Substitutions in a nanobody designed against RsfS

The starting design is a nanobody (VHH) modelled with all three CDR loops against the ribosomal silencing factor RsfS of Mariprofundus erugo. All structures and outcomes here are predictions, so experiments might tell a different story.

Target sequence: MAKDQEILEELTTAVVEALEDKKATDLLVIDVRGRCDFTDRFVLASGRSDRQLKALAQSVSEVAHRYTLPAKIEGLDAAEWLLIDLGDLVVHLFLPEVRESFQLERLWAAPAGAKSAL

Starting nanobody: QVQLVESGGGLAKPGGSLRLSCVATGTGFFILVSGWYRQAPGKDRELVAEINALGNINYADSVKGRFTISRDDAKNAVYLQMSDLKSEDTAVYYCNILVVRKSGDPLSLGTYWGQGTRVTVSS

Structure prediction before any mutation:
């Protein structure tokens, strides 16, 4: 438990540094222990293009390799919202407009001022 | 598999209160955004309130100061406390969630809707 937490902190730091090195923006770390049953932590970051998102995802994968972790990446085809599963840490990489939707549901909403259901 | 169970609707008098609940059942998901929508007869469905995993909240102007949304991630529950109810609040209220799921190895995103709970406000 304490050792697992220490490793998680080191992994989180390494992931954040890799994302910062590749110029990710709006970095945020969220503790989801007791809130999520499959991971302990989210790292959220934004990239300005699908190409930058792919480069960010590659950098996260390289960090995972150094820690002998599998890095399972989802969403590479569209490259608008990438999910990278590192086990106890999940990384979310967004284009900015998709990240706004995450907070306010704008991407699938009806015309402006209306909040439709699908 | 994720299923939503809404409850707490019913009949209220103007100025009264109701509390809506929405419980998501299942395992292997985390709610990123949750919210309440409503649809009155002959009108489009509209957002009432939403709350994300960071605690950021957005309310429709028509309910600000009267309704309060909250979430309990340990129970996968979303609540809407409705106070100072008005006849204009009469509608079917729907719970909506956006989740990240771990179903097998690949993570995925999913959107789920409840079947709705009716709220009627009348004298």
């Amino acid at each position: 438990m304490a050792k697992d937490q220490e490793i998680l902190e080191e992994l989180t730091t390494a992931v954040v540094e890799a994302l910062e090195d590749k110029k990710a923006t709006d970095l945020l770390v969220i503790d989801v222990r007791g809130r999520c049953d499959f991971t302990d932590r989210f790292v959220l970051a934004s990239g300005r293009s699908d190409r930058q998102l792919k480069a960010l995802a590659q950098s996260v994968s390289e960090v995972a390799h150094r820690y002998t972790l599998p890095a399972k990446i989802e969403g590479l085809d569209a490259a608008e919202w990438l999910l990278i599963d590192l086990g106890d840490l999940v990384v979310h990489l967004f284009l900015p407009e998709v990240r706004e939707s995450f907070q306010l549901e704008r991407l699938w909403a009806a015309p402006a001022g209306a909040k439709s259901a699908l | 598999q994720v299923q939503l169970v809404e409850s707490g609707g019913g009949l209220a008098k103007p100025g009264g209160s109701l509390r809506l609940s929405c419980v998501a059942t299942g395992t292997g998901f985390f709610i990123l955004v949750s919210g309440w929508y409503r649809q009155a007869p002959g009108k489009d469905r509209e957002l009432v309130a939403e709350i994300n995993a960071l605690g950021n909240i957005n309310y429709a102007d028509s309910v600000k100061g009267r309704f309060t949304i909250s979430r309990d991630d340990a129970k996968n529950a979303v609540y809407l406390q409705m106070s100072d109810l008005k006849s204009e609040d009469t509608a079917v209220y729907y719970c909506n969630i956006l989740v990240v799921r771990k179903s097998g190895d690949p993570l995925s995103l999913g959107t789920y809707w409840g079947q709705g709970t009716r709220v009627t406000v009348s004298s």

Numbering is sequential along each chain, and residues belong to the nanobody unless marked as the target's. In CDR1, F30 nestles among target V32, R35, C36 and F42, while the G28 backbone hydrogen-bonds to target D37. CDR2 sets L54 against target L28 and I30, and framework D73 forms a salt bridge with target R35. In CDR3, V100, K102 and L109 meet target F42, F38 and W81, respectively.

Round 1. What does F29P do in CDR1, where phenylalanine grazes target D37 and F38?

Result: It ties with the starting design, which remains the current lead. Proline makes no lasting contact, suggesting that the aromatic ring contributes little.

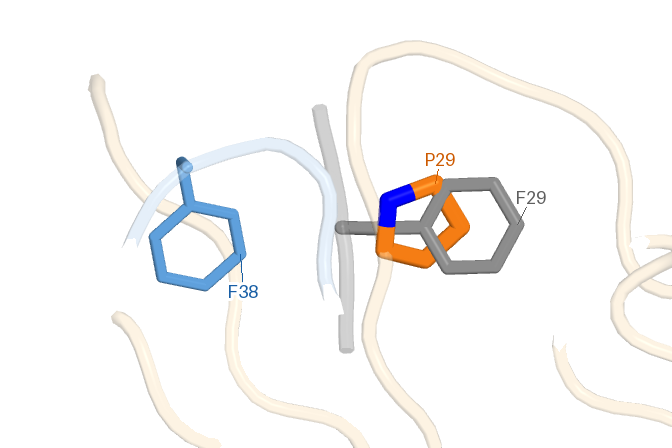
F29P near target F38, with the old side chain gray, the new one orange and target residues blue. Each close-up shows one of several predicted models, with close polar atoms joined by dashes; only those that persist from model to model count as bonds in the text.

Round 2. How does F30L fare, replacing the ring among target V32, R35, C36 and F42?

Result: It greatly underperforms the current lead in silico. The nanobody cannot be placed reliably, perhaps because leucine underfills this site.

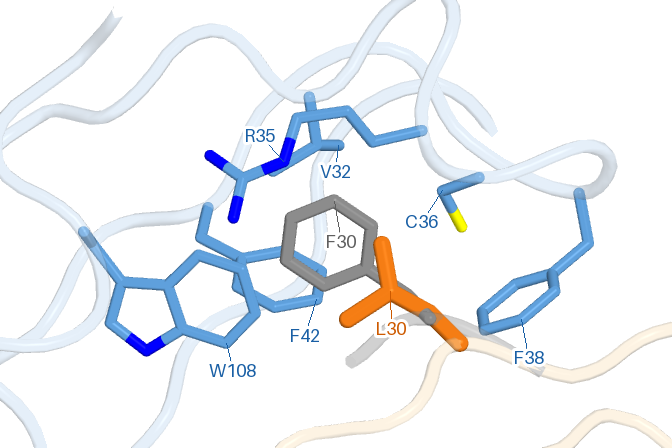
F30L among target V32, R35, C36 and F42.

Round 3. What about F30W, with a larger ring facing the same residues?

Result: This also underperforms badly in silico, with no trustworthy placement. The site seems to suit phenylalanine's particular size and shape.

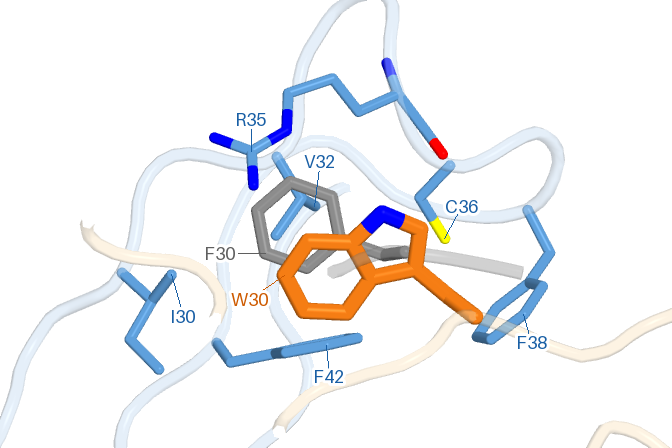
F30W among target V32, R35, C36 and F42.

Round 4. What happens when K102D reverses the charge of a CDR3 residue lying against target F38?

Result: The design holds level and is not kept. Aspartate also meets target F38, a contact apparently indifferent to charge.

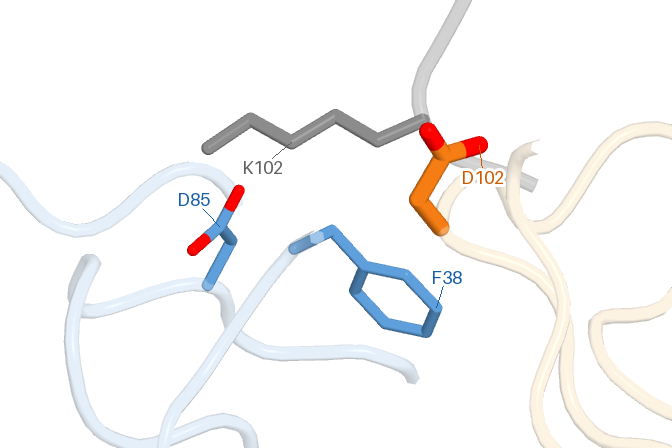
K102D beside target F38 and D85.

Round 5. How do V100L and D105G fare in CDR3, where valine touches target F42 and aspartate has no regular partner?

Result: The pair outperforms the current lead in silico and is carried forward. In a shifted pose, L100 reaches target F38 and L83 as well as F42, while G105 stays unengaged. Broader hydrophobic contact or glycine's flexibility could help, but their effects cannot be separated.

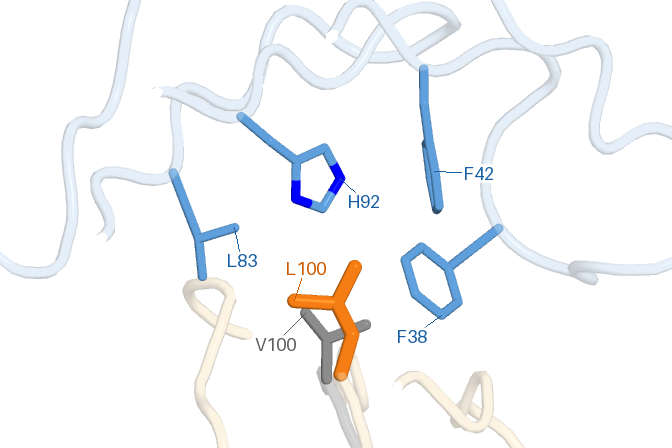
V100L among target F38, F42, L83 and H92.

Round 6. What comes of F29W, enlarging the ring that brushes target D37 and F38?

Result: There is no real change, and the current lead stays. The nanobody shifts, bringing E50 against target L107, but tryptophan remains peripheral.

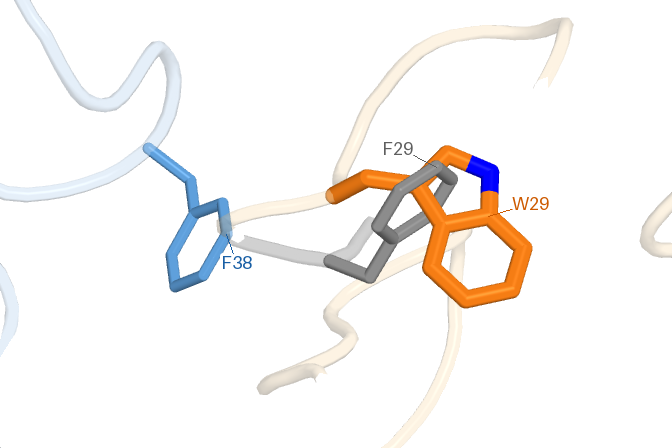
F29W near target F38, with the old binder overlaid on the new pose.

Round 7. What follows when L107N replaces a CDR3 leucine resting on target F38, L83, D85 and V90?

Result: It roughly matches the current lead and is set aside. Asparagine loses those contacts and the nanobody sits differently, so the contacts alone do not explain the tie.

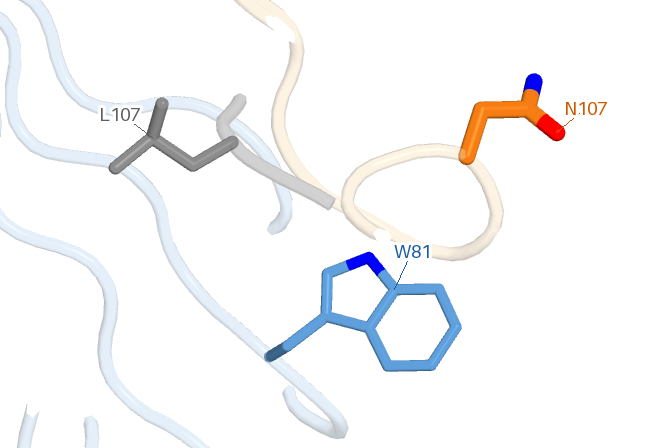
L107N and target W81, with the old binder overlaid on the new pose.

Round 8. How do F29Y and N52D fare, where F29 skims target D37 and F38, and CDR2's N52 skims target R99?

Result: They come out even, and neither is kept. Tyrosine stays marginal, while D52 meets target W108 without evident net benefit.

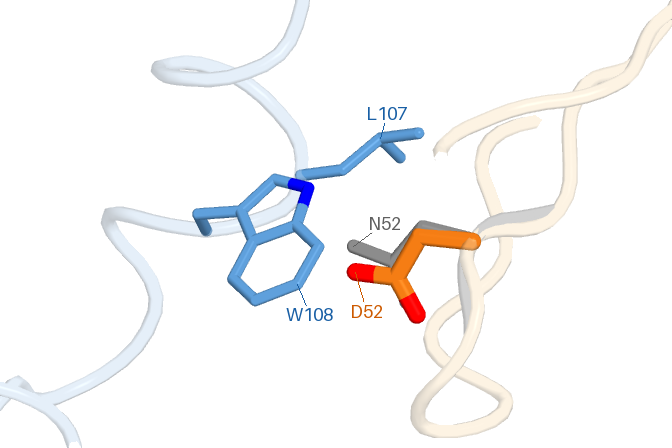
N52D near target L107 and W108, with the old binder overlaid on the new pose.

Round 9. What does T111Y do in CDR3, where threonine lightly touches target A114, K115 and S116?

Result: Performance is similar, so threonine stays. Tyrosine rests against target F102, which apparently adds little.

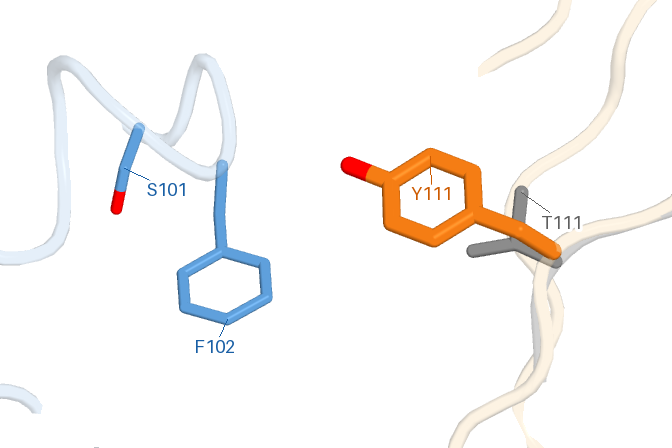
T111Y near target S101 and F102, with the old binder overlaid on the new pose.

Round 10. What if T27K adds a positive charge where CDR1 grazes target D37?

Result: It draws level and is not adopted. The pose moves, but lysine still only brushes target D37, forming no salt bridge.

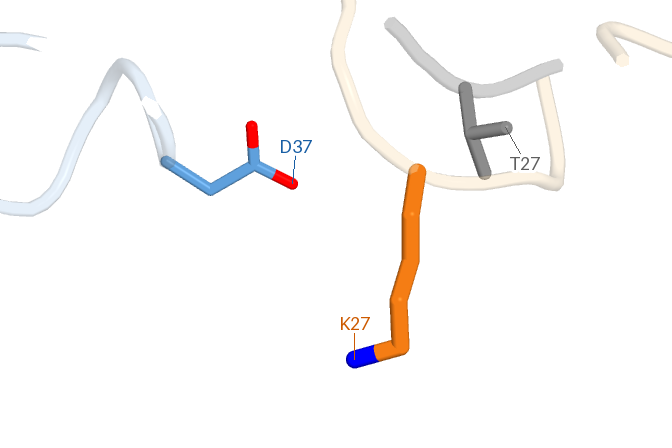
T27K beside target D37.

Round 11. How does L107F fare at the CDR3 contact with target F38, L83, D85 and V90?

Result: In silico it outperforms the current lead, which it replaces. F107 keeps those partners and adds target E74, including a backbone hydrogen bond. As the pose shifts, K102 pairs with target E74 and L109 reaches target L76, while L32 and L98 leave target W81 and L100 leaves target F42. The ring probably covers these target strands more fully than leucine or asparagine.

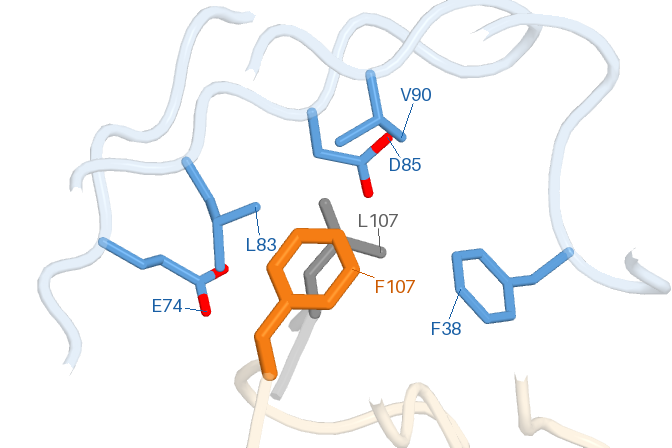
L107F against target F38, E74, L83, D85 and V90.

Round 12. What comes of G28A with L54M, where glycine bonds to target D37 and leucine meets target L28 and I30?

Result: Together they underperform in silico and are dropped. Methionine keeps both partners, but A28 loses the hydrogen bond. The shifted nanobody gains some contacts while losing K102's salt bridges to target E74 and D85. Alanine may restrict the loop's shape, though either substitution could be responsible.

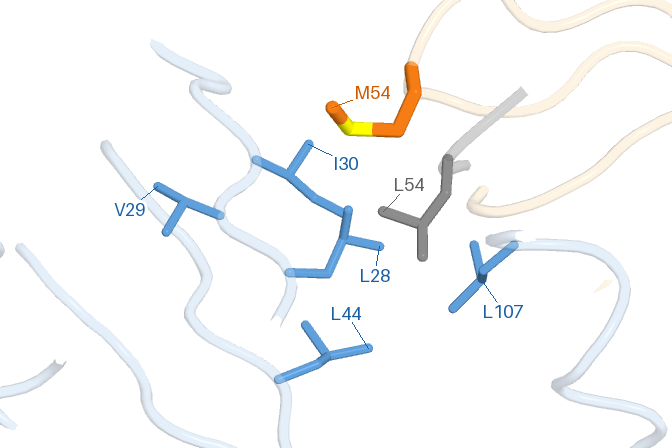
L54M near target L28, I30, L44 and L107.

Round 13. What does P106R do in CDR3, where proline just reaches target E74?

Result: The design outperforms the current lead in silico and takes its place. Arginine lies near the similarly charged target K72, which does not explain the gain. Removing proline may instead free the loop: the G105 backbone now bonds to target K72. Elsewhere, N52 bonds to the target L107 backbone and V33 meets target R106, although K102 loses its bridge to target E74.

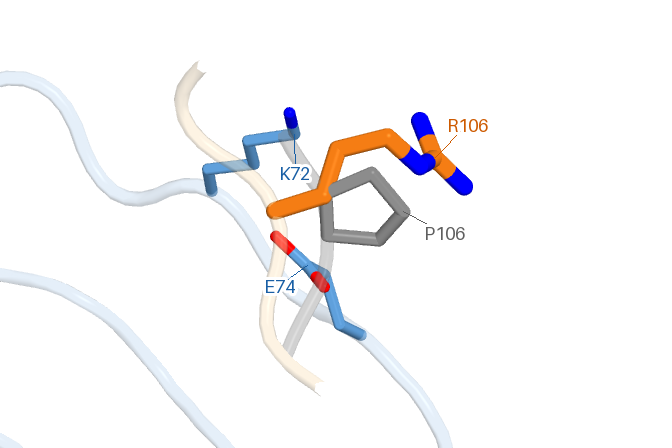
P106R near target K72 and E74, with the old binder overlaid on the new pose.

Round 14. How does L54F fare, now that this CDR2 leucine touches target L28, I30, W108 and A110?

Result: It underperforms by a wide margin in silico, so leucine stays. Phenylalanine contacts only target I30 and L107, V33 leaves target R106, and N52 loses a bond to the target A109 backbone. The ring is probably too bulky here.

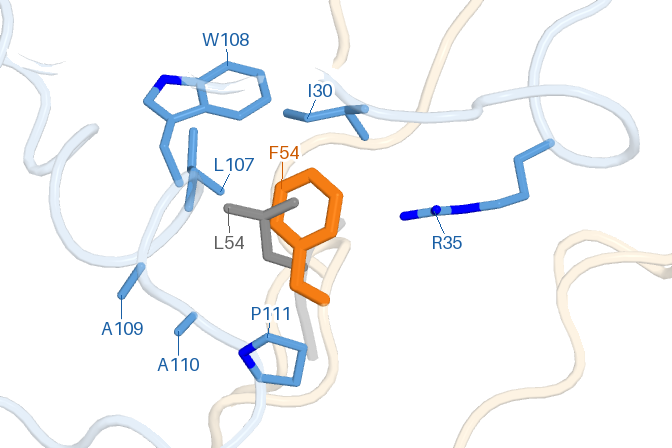
L54F near target I30, L107, W108 and A110.

Round 15. What about G105S with F107L, where glycine bonds to target K72 and phenylalanine covers target F38, E74, L83, D85 and V90?

Result: This pair underperforms heavily in silico and is discarded. The backbone bonds to target K72 and E74 vanish, and the pose shifts, pulling L32 from target L107 and W108. Losing the ring plausibly matters, as round 11 suggests, but serine may also contribute.

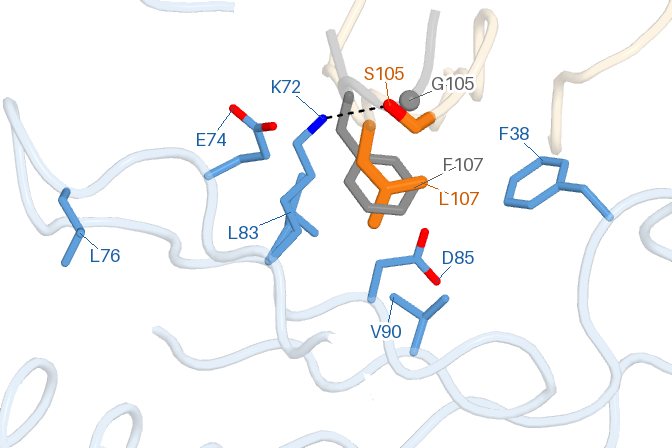
F107L and G105S near target F38, K72, E74 and D85.

Round 16. What follows from L54W with K102L, where leucine meets target L28, I30, W108 and A110, and lysine touches target F38 and pairs with target D85?

Result: In silico, the design greatly underperforms the current lead, which stands. W54 touches target I30 and L44, L102 keeps target F38 but cannot form the salt bridge, and L32, V33 and N52 lose contacts. Crowding at position 54 would fit round 14, though the lost charge may also count.

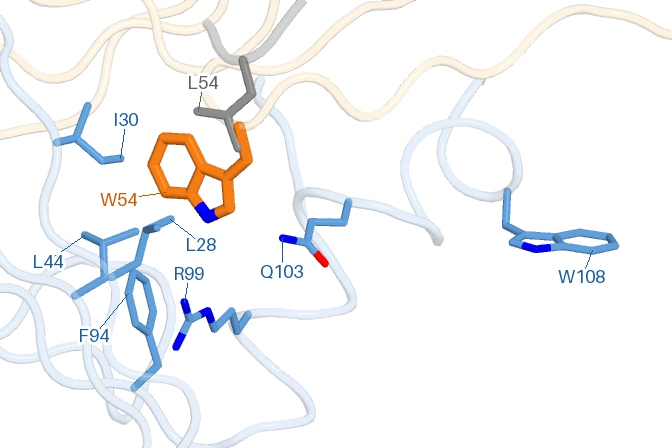
L54W near target L28, I30, L44 and W108.

Round 17. What does N52S do, shortening a CDR2 residue that hydrogen-bonds to the backbone of target R106, L107 and A109?

Result: Serine underperforms asparagine in silico and is not kept. It still touches target L107 but makes none of those bonds, probably for lack of reach. Aspartate, tolerated in an earlier design, has asparagine's length.

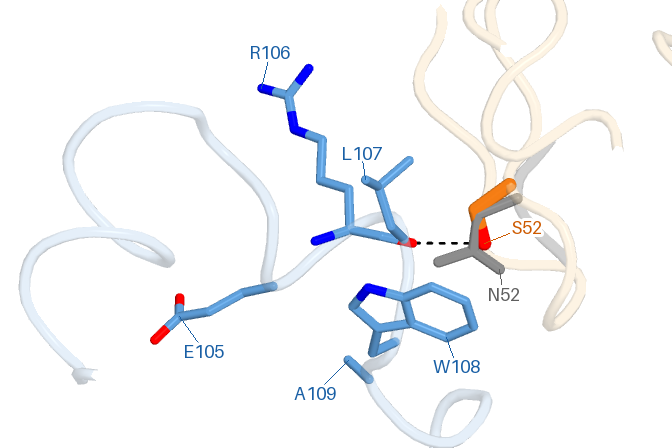
N52S beside target R106, L107, W108 and A109.

The best design emerges from round 13, carries V100L, D105G, P106R and L107F, and far outperforms the start in silico.

Final nanobody: QVQLVESGGGLAKPGGSLRLSCVATGTGFFILVSGWYRQAPGKDRELVAEINALGNINYADSVKGRFTISRDDAKNAVYLQMSDLKSEDTAVYYCNILVLRKSGGRFSLGTYWGQGTRVTVSS

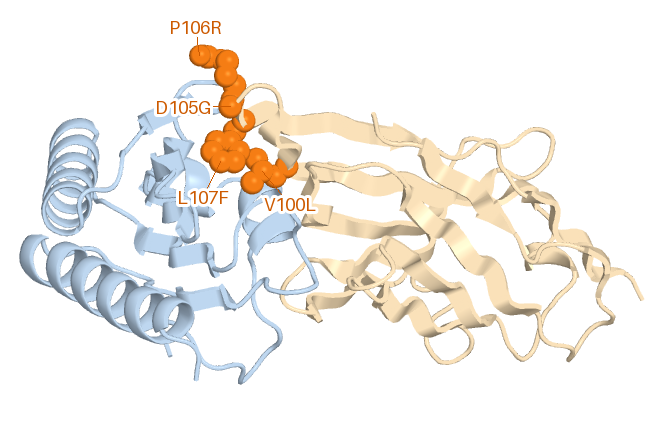
The final complex, with the target pale blue, the binder pale orange and side chains that differ from the start as orange spheres.

What does this target want from a binder? The predictions favor closely fitted hydrophobic side chains: phenylalanine at 30 against target V32 and F42, leucine at 54 between target I30 and W108, and phenylalanine at 107 across target F38, L83 and V90. In the confidently modelled final interface, N52 hydrogen-bonds to the target's backbone, while E50, D73 and K102 form salt bridges with target R106, R35 and D85, respectively.

The predictions also favor L100 together with G105, arginine over proline at 106 and, less certainly, glycine at 28. They argue against resizing F30, placing aromatic bulk at 54 or shortening N52, and show little to gain from the substitutions tried at 27, 29 and 111.